Researcher: A leucine on one of the target's helices meets both CDR1 and CDR2 of the starting nanobody. The target is a hemerythrin domain-containing protein from Caulobacteraceae.

Target sequence: MAPSRAQVAETPDDLLSDPIAWLFAEHHRHRQFCDLMQRTSMATNYDEALLSWLLDFVVHELALHVLDEEEDLFPLMRARAQPEDDLDKVLTRLSGEHAKDLTRAAAVRRHLETCLRQQAPISRSNVRRRALESFAVQERSHLALENAVVLPIARLRLTERDLVELSNRLATRRGIARRPARRADPKIGAG

Starting nanobody: QVQLQESGGGLVQPGGSLRLSCTASESIEIVLYNGWYRQISGKERELVARIIVGSGRTDYSDSVKGRFTITRDNTKNTVYLQMNSLKRGDTAVYYCNARAFVGGRWQHIWGQGTQVTVSS

Folding the sequences together gives this model.
Amino acid sequence: MAPSRAQVAETPDDLLSDPIAWLFAEHHRHRQFCDLMQRTSMATNYDEALLSWLLDFVVHELALHVLDEEEDLFPLMRARAQPEDDLDKVLTRLSGEHAKDLTRAAAVRRHLETCLRQQAPISRSNVRRRALESFAVQERSHLALENAVVLPIARLRLTERDLVELSNRLATRRGIARRPARRADPKIGAG
Amino acid sequence: QVQLQESGGGLVQPGGSLRLSCTASESIEIVLYNGWYRQISGKERELVARIIVGSGRTDYSDSVKGRFTITRDNTKNTVYLQMNSLKRGDTAVYYCNARAFVGGRWQHIWGQGTQVTVSS
Repeated sequence: MAPSRAQVAETPDDLLSDPIAWLFAEHHRHRQFCDLMQRTSMATNYDEALLSWLLDFVVHELALHVLDEEEDLFPLMRARAQPEDDLDKVLTRLSGEHAKDLTRAAAVRRHLETCLRQQAPISRSNVRRRALESFAVQERSHLALENAVVLPIARLRLTERDLVELSNRLATRRGIARRPARRADPKIGAG
Repeated sequence: QVQLQESGGGLVQPGGSLRLSCTASESIEIVLYNGWYRQISGKERELVARIIVGSGRTDYSDSVKGRFTITRDNTKNTVYLQMNSLKRGDTAVYYCNARAFVGGRWQHIWGQGTQVTVSS
């Protein structure tokens, strides 16, 4: 099947009333993006609109996802952690993966910009193809760990107040209207 | 160690303008965003403006939206805050910020702060 941006679903804004479900849906959208990126890296035709869309996604959406987790989700989870969760090791690993993902994304951005400038498909350069494939493989693995461990613990440990605050921060970051949040500890940051 | 240095603070009349600058002592390899925070006397430090590295997406607090503009010059490792239509309520110590991955963890890197005083 030819690569198409239609393969990446939108996450409904309505789902923000359940921010953990919203995050699962965002991880699904990002996994679909990774699959599309990997398929596009193998395609032999030049598709400017698709490459431009991939570029826009990698530039904007990864940073927002990292911001969601590093500024909002992970601090709340650390505040609610129980000893049996063994959460510190998992979150520390994921935080390091976020940093590596941002580095890989910067390289992918440059490869996509080059392909757009040269009007060439990614597959004509093994270096570029491997960079996109590596990003996609690593990000899927990262998201799988978050889905398997982090989000289930978040649903178990975060309070109703925490979830309302998380929902409001995620919505505010995207300009989506929500009920006014109670003010949280400033150390959690603004979003 | 990376250090952030603010400049451009001072005394200004209501309705006036100031431009704050923040320069990093060296390039930080992995930065999620740069920001400006402020601490109004007797209050907690609050976000004023943020710019996400790469995308250039900006966020502003409601109290400054439309009056303040954050920009970043990647070639100079410098972040600016243009402050227009200043009000007495904008009087605060302004802190430059980077959200960066350093020493194996995400940290906030802070400048020393620069005083902005809006008074007639």

Modeller: All structures and binding effects here are computed, and none is measured. Numbering is sequential along each chain, not by an antibody scheme, and mutations are always in the nanobody.

Researcher: In CDR3, Arg99 forms a salt bridge with target Glu71, while Trp106 lies against target Glu70, Ser95, His98, Ala99 and Leu102. Tell me what tyrosine in place of Arg99 and asparagine in place of Trp106 do to affinity.

Modeller: They lower predicted affinity sharply, and no reliable pose emerges. Losing the charge pair, the broad indole surface or both could explain it. The starting design remains the current lead.

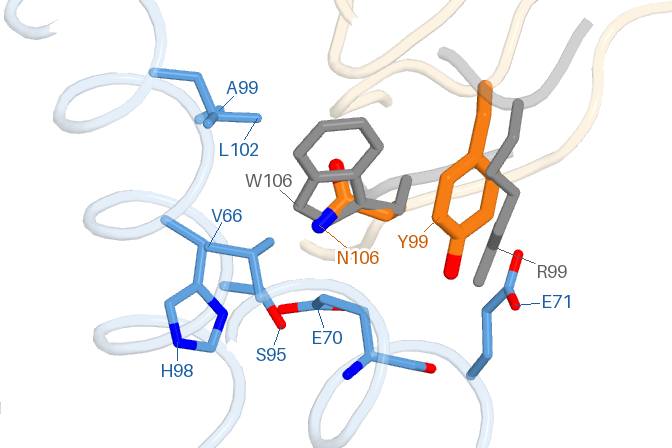
Tyrosine in place of Arg99 and asparagine in place of Trp106, with target Glu70, Glu71 and His98; old side chains are gray, new ones orange and target residues blue. Only one of the repeated predictions is pictured each time, with dashes for its possible hydrogen bonds; only those that persist from model to model count as bonds in the text.

Researcher: Ser55 in CDR2 touches target Val59 and His60, and Phe101 in CDR3 touches target Gly96 and Ala99. Do alanine in place of Ser55 and tyrosine in place of Phe101 strengthen binding?

Modeller: Yes, they strengthen modelled binding, and this mutant becomes the current lead. Both residues keep the same partners, so the contacts do not explain the gain.

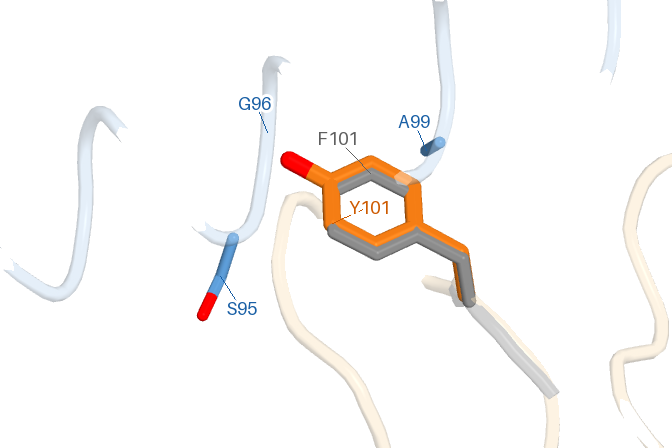
Tyrosine in place of Phe101, with target Ser95, Gly96 and Ala99.

Researcher: Ile30 in CDR1 rests on target Ala99, and Ile52 in CDR2 on target Leu67. Would leucine in place of Ile30 and glutamate in place of Ile52 disrupt binding?

Modeller: Yes, predicted binding is badly disrupted, leaving no trustworthy pose. A carboxylate against a leucine is probably costly because it gives up water without gaining a partner, though either mutation could contribute.

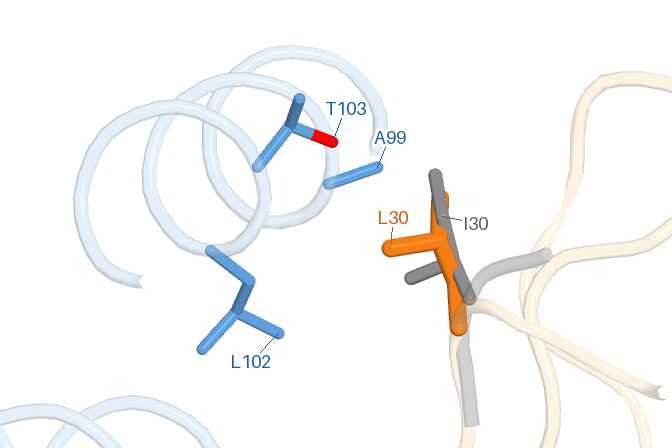
Leucine in place of Ile30, with target Ala99, Leu102 and Thr103.

Researcher: At those same contacts, explain whether methionine in place of both Ile30 and Ile52 gains or loses affinity compared with the current lead.

Modeller: It loses a great deal of predicted affinity. Met30 moves to target Leu102 and Thr103, and Met52 reaches target Ala63 as well as Leu67. Ordering these flexible side chains may cost more than their contacts repay.

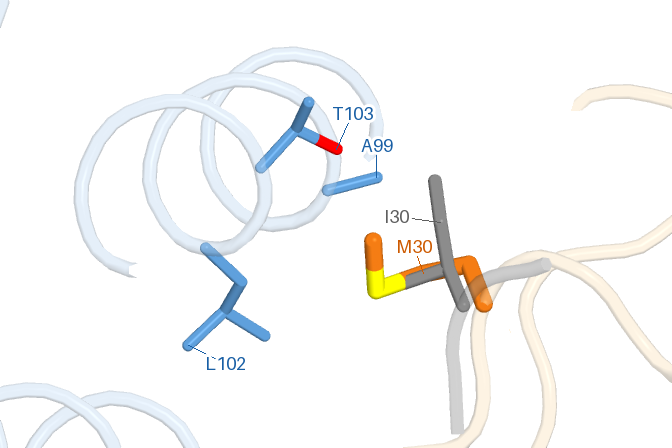
Methionine in place of Ile30, with target Ala99, Leu102 and Thr103.

Researcher: Ile30 touches target Ala99, and Ala55 touches target Val59 and His60. So if I introduce leucine in place of Ile30 and proline in place of Ala55, does binding go down?

Modeller: Yes, it drops steeply in the prediction. Leu30 keeps its partner, but Pro55 only grazes its own. Nanobody Arg57 loses target Leu64, and nanobody Trp106 loses target His98. Proline may distort CDR2, although the leucine cannot be cleared.

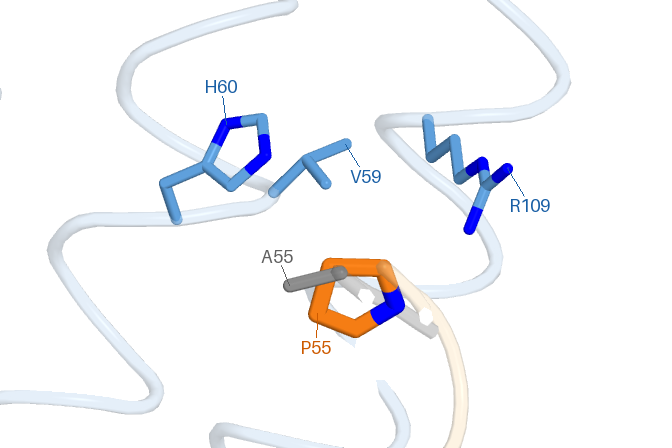
Proline in place of Ala55, with target Val59, His60 and Arg109.

Researcher: Leu32 in CDR1 nestles against target Ala63, Val66 and Leu67. Trp106 covers its patch around target His98 and hydrogen-bonds to the target's Ser95 backbone. Is tyrosine in place of both Leu32 and Trp106 expected to increase affinity?

Modeller: No; a large decrease is expected, with no dependable pose. Tyrosine may be too bulky for the leucine's space, or unable to reproduce the indole's fit.

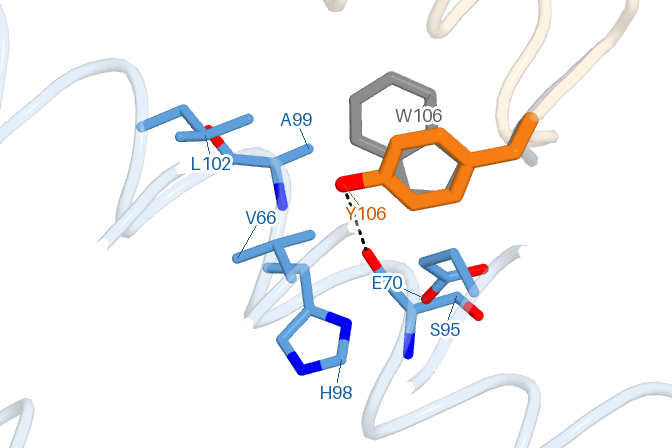
Tyrosine in place of Trp106, with target Glu70, Ser95, His98 and Leu102.

Researcher: Tyr33 in CDR1 touches target Leu67 and hydrogen-bonds to target Glu71. In CDR2, the Gly54 backbone hydrogen-bonds to target Arg109. What do lysine in place of Tyr33 and alanine in place of Gly54 do to affinity?

Modeller: They lower computed affinity. Lys33 still touches target Leu67 and makes a salt bridge with target Glu71, while Ala54 keeps the backbone bond. Nanobody Arg99 gains a bridge to target Glu70, but nanobody Arg57 leaves target Leu64. Charge pairs may be poor compensation for the ring's packing.

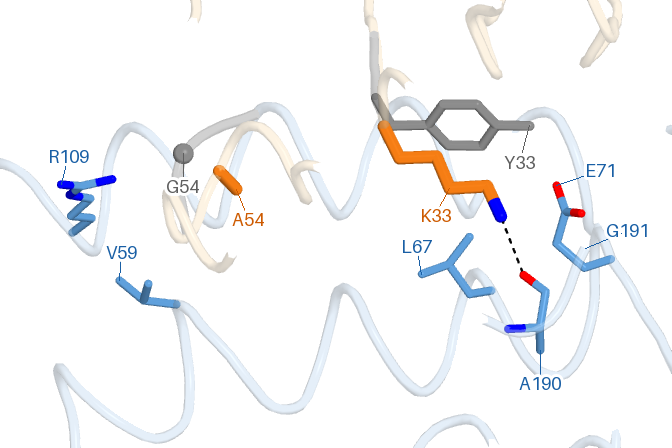
Lysine in place of Tyr33 and alanine in place of Gly54, with target Leu67, Glu71 and Arg109.

Researcher: Arg50 in CDR2 sits near the like charge of target Arg173, and Ile52 touches target Leu67. Do lysine in place of Arg50 and phenylalanine in place of Ile52 strengthen binding?

Modeller: No, predicted binding gets much weaker, and the nanobody's placement is uncertain. Lysine retains the positive charge, and the rigid ring may not fit where isoleucine does.

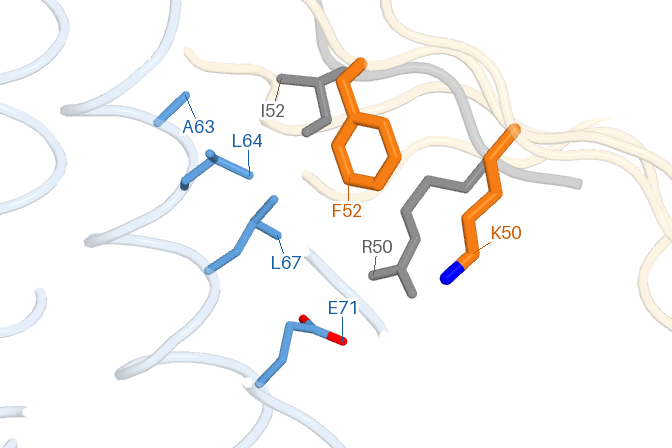
Lysine in place of Arg50 and phenylalanine in place of Ile52, with target Ala63, Leu64 and Leu67.

Researcher: Gly54 has its backbone bond to target Arg109, and Tyr101 covers target Gly96 and Ala99. Would asparagine in place of Gly54 and serine in place of Tyr101 disrupt binding?

Modeller: Yes, severe disruption is predicted, without a convincing pose. Small residues on a helix leave a flat surface for a ring, which serine probably cannot cover. The asparagine may also contribute.

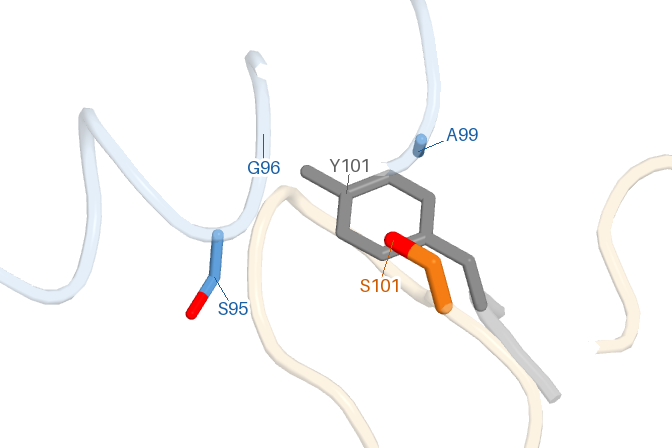
Serine in place of Tyr101, with target Ser95, Gly96 and Ala99.

Researcher: Take phenylalanine in place of Arg50, near target Arg173, with arginine in place of Tyr101, on that flat surface. Does this mutant gain or lose affinity?

Modeller: It loses predicted affinity, and the pose shifts. Phe50 finds no lasting partner, Arg101 keeps only target Ala99, and the nanobody's backbone bond to target Arg109 disappears. Any relief from repulsion seems outweighed, despite new contacts with target Leu102 and Arg174.

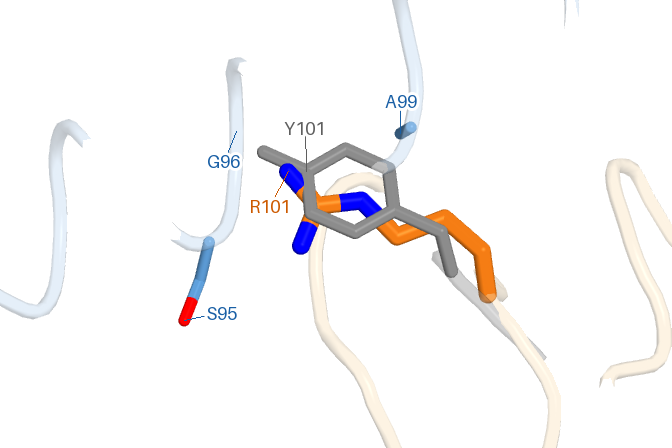
Arginine in place of Tyr101, with target Ser95, Gly96 and Ala99.

Researcher: Tyr33 meets target Leu67 and Glu71, and Gly54 meets target Arg109. If I introduce lysine in place of Tyr33 and isoleucine in place of Gly54, does binding go down?

Modeller: Yes, modelled binding drops. Lys33 again pairs with target Glu71, and Ile54 keeps the backbone bond without adding packing. Nanobody Ile30 and Arg57 lose target Ala99 and Leu64, respectively. Both Lys33 mutants fall short, which casts suspicion on lysine without isolating it.

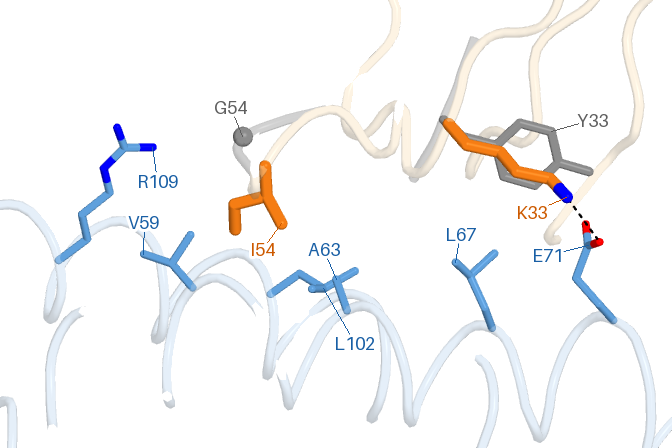
Lysine in place of Tyr33 and isoleucine in place of Gly54, with target Leu67, Glu71 and Arg109.

Researcher: In CDR2, Ile52 leans on target Leu67 and Arg57 on target Leu64. Are serine in place of Ile52 and aspartate in place of Arg57 expected to increase affinity?

Modeller: No; a large decrease is expected, and no pose is credible. Short polar side chains probably cover those leucines poorly, and the charge reversal may matter too.

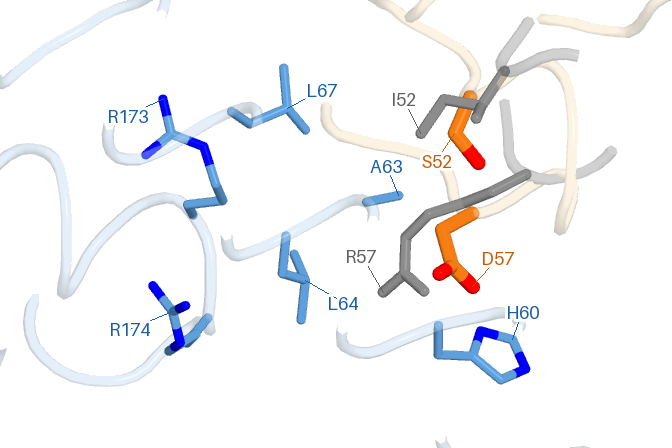
Serine in place of Ile52 and aspartate in place of Arg57, with target Leu64, Leu67 and Arg173.

Researcher: Gly54 bonds through its backbone to target Arg109, and Arg99 pairs with target Glu71. Tell me what leucine in place of Gly54 and phenylalanine in place of Arg99 do to affinity.

Modeller: They raise predicted affinity greatly, and both join the current lead. Leu54 keeps the backbone bond and adds packing against target Val59, Ala105 and Ala106. Phe99 lies across target Leu67, Glu70 and Glu71. Nanobody Ile30 and Leu32 now reach target Leu102, and nanobody Arg57 switches to target His60. Burying nonpolar surface likely outweighs the lost salt bridge, though neither mutation can take sole credit.

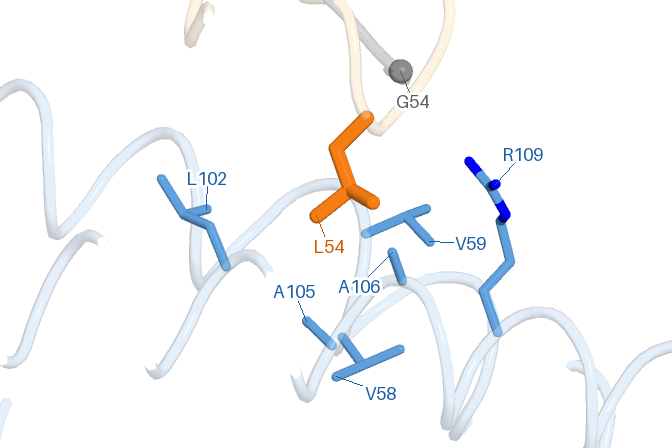
Leucine in place of Gly54, with target Val59, Ala105, Ala106 and Arg109.

Researcher: Given those new contacts, do glutamate in place of Leu54 and serine in place of Phe99 strengthen binding?

Modeller: No, computed binding gets far weaker. Glu54 forms a salt bridge with target Arg109 and Ser99 a hydrogen bond with target Glu71, but the packing just gained at both positions is gone. Polar bonds compete with water and apparently cannot replace it.

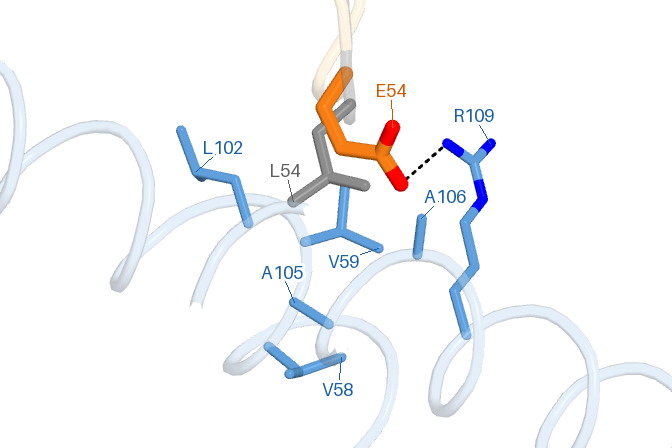
Glutamate in place of Leu54, with target Val59, Ala105, Ala106 and Arg109.

Researcher: Ile30 now touches target Leu102, and Arg57 target His60. Would valine in place of Ile30 and lysine in place of Arg57 disrupt binding?

Modeller: No, they enhance predicted binding, making this the current lead. Val30 touches both target Ala99 and Leu102, while Lys57 stays on target His60. The smaller valine may sit more snugly, but its effect is not separated from the lysine's.

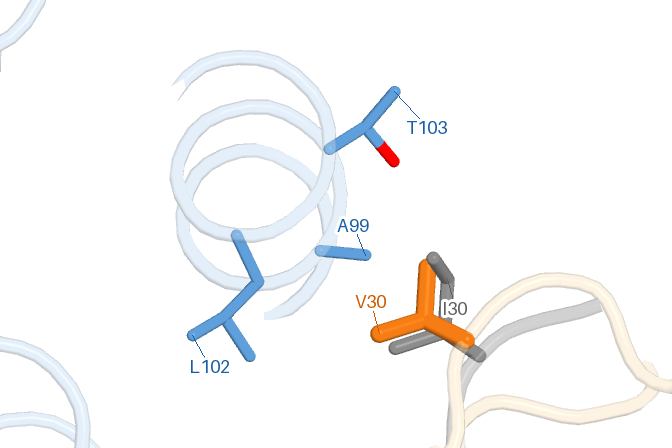
Valine in place of Ile30, with target Ala99, Leu102 and Thr103.

Researcher: Val30 has those partners, and Leu54 covers target Val59, Ala105 and Ala106. Explain whether the mutant with isoleucine in place of Val30 and phenylalanine in place of Leu54 gains or loses affinity.

Modeller: It loses affinity in the prediction. Ile30 gives up target Ala99, and nanobody Lys57 leaves target His60. Phe54 keeps leucine's partners and also rests against target Arg109, so fit may matter more than added bulk.

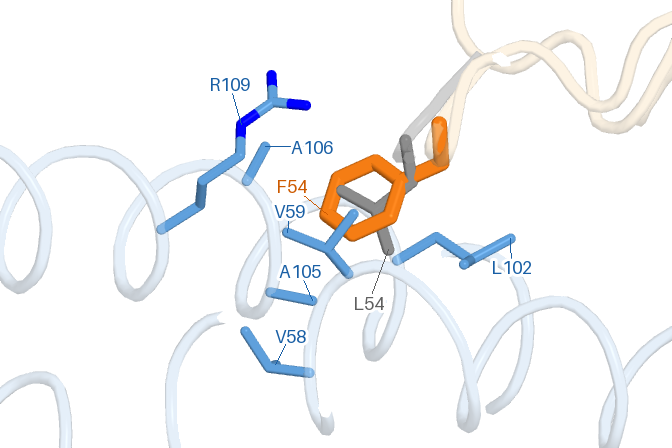
Phenylalanine in place of Leu54, with target Val59, Ala105, Ala106 and Arg109.

Researcher: Val53 in CDR2 just brushes target Arg109, next to Leu54 on its nonpolar patch. So with isoleucine in place of Val53 and glutamine in place of Leu54, does binding go down?

Modeller: Yes, it is predicted to drop. Ile53 has no stable contact, and Gln54 turns to target Ala63 and Leu102, losing the backbone bond. Vacating the patch is a plausible cause, and nanobody Lys57 again loses target His60.

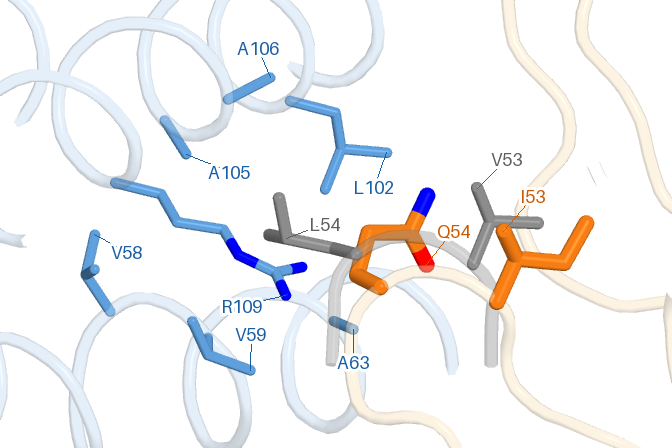
Isoleucine in place of Val53 and glutamine in place of Leu54, with target Ala63, Leu102 and Arg109.

Researcher: In CDR3, Tyr101 now covers target Ser95, Gly96 and Ala99, while His108 hardly reaches target Glu71. Are valine in place of Tyr101 and tyrosine in place of His108 expected to increase affinity?

Modeller: No; a large decrease is expected. Tyr108 hydrogen-bonds to target Glu71, but nanobody Phe99 loses that residue, and Val101 only skims target Ala99. As with serine and arginine at position 101, the missing ring is a likely cost.

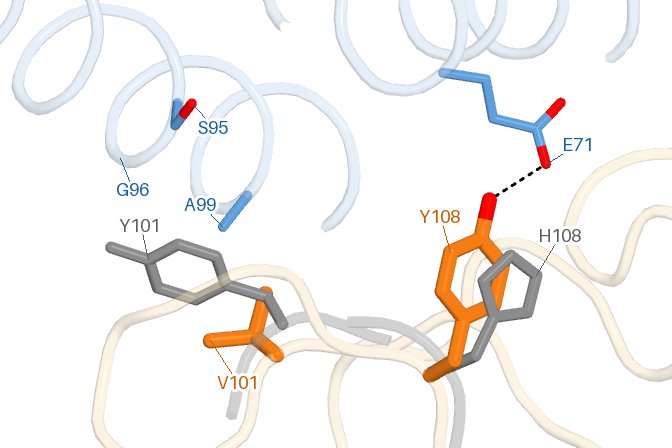
Valine in place of Tyr101 and tyrosine in place of His108, with target Glu71, Gly96 and Ala99.

Researcher: Which design comes out best overall?

Modeller: The one carrying Val30, Leu54, Ala55, Lys57, Phe99 and Tyr101. It is predicted to bind far better than the start, with a confidently modelled interface.

Final nanobody: QVQLQESGGGLVQPGGSLRLSCTASESIEVVLYNGWYRQISGKERELVARIIVLAGKTDYSDSVKGRFTITRDNTKNTVYLQMNSLKRGDTAVYYCNAFAYVGGRWQHIWGQGTQVTVSS

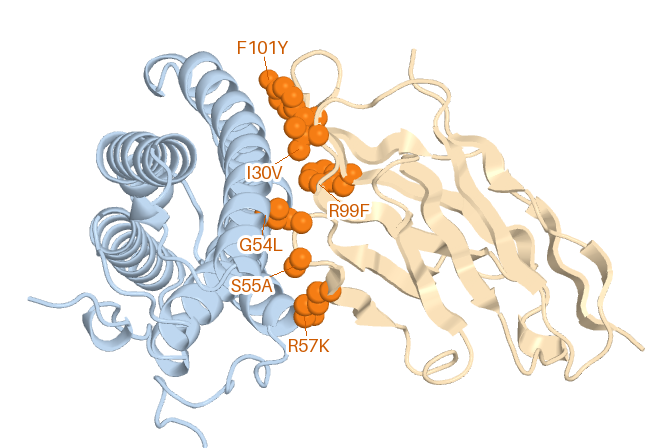
The whole final complex, with the target pale blue, the nanobody pale orange and side chains that differ from the start as orange spheres.

Researcher: What does this target want from a binder?

Modeller: The predictions favor well-fitted nonpolar packing along its helices, though paired mutations make each preference an inference. In CDR3, they favor aromatics: Phe99 across target Leu67, Glu70 and Glu71, Tyr101 over target Gly96, and Trp106 beside target His98. In CDR2, they favor Leu54 against target Val59, Ala105 and Ala106, with its backbone bonded to target Arg109, plus small Ala55 and long Lys57 by target His60. In CDR1, they favor compact Val30 and aliphatic Leu32 around target Leu102, with Tyr33 bonded to target Glu71.

They also favor keeping nanobody Ile52, although the final contacts do not show why. They disfavor proline at nanobody position 55, removing the interface's aromatic rings, and trading packing for salt bridges or hydrogen bonds, even beside a charged target residue.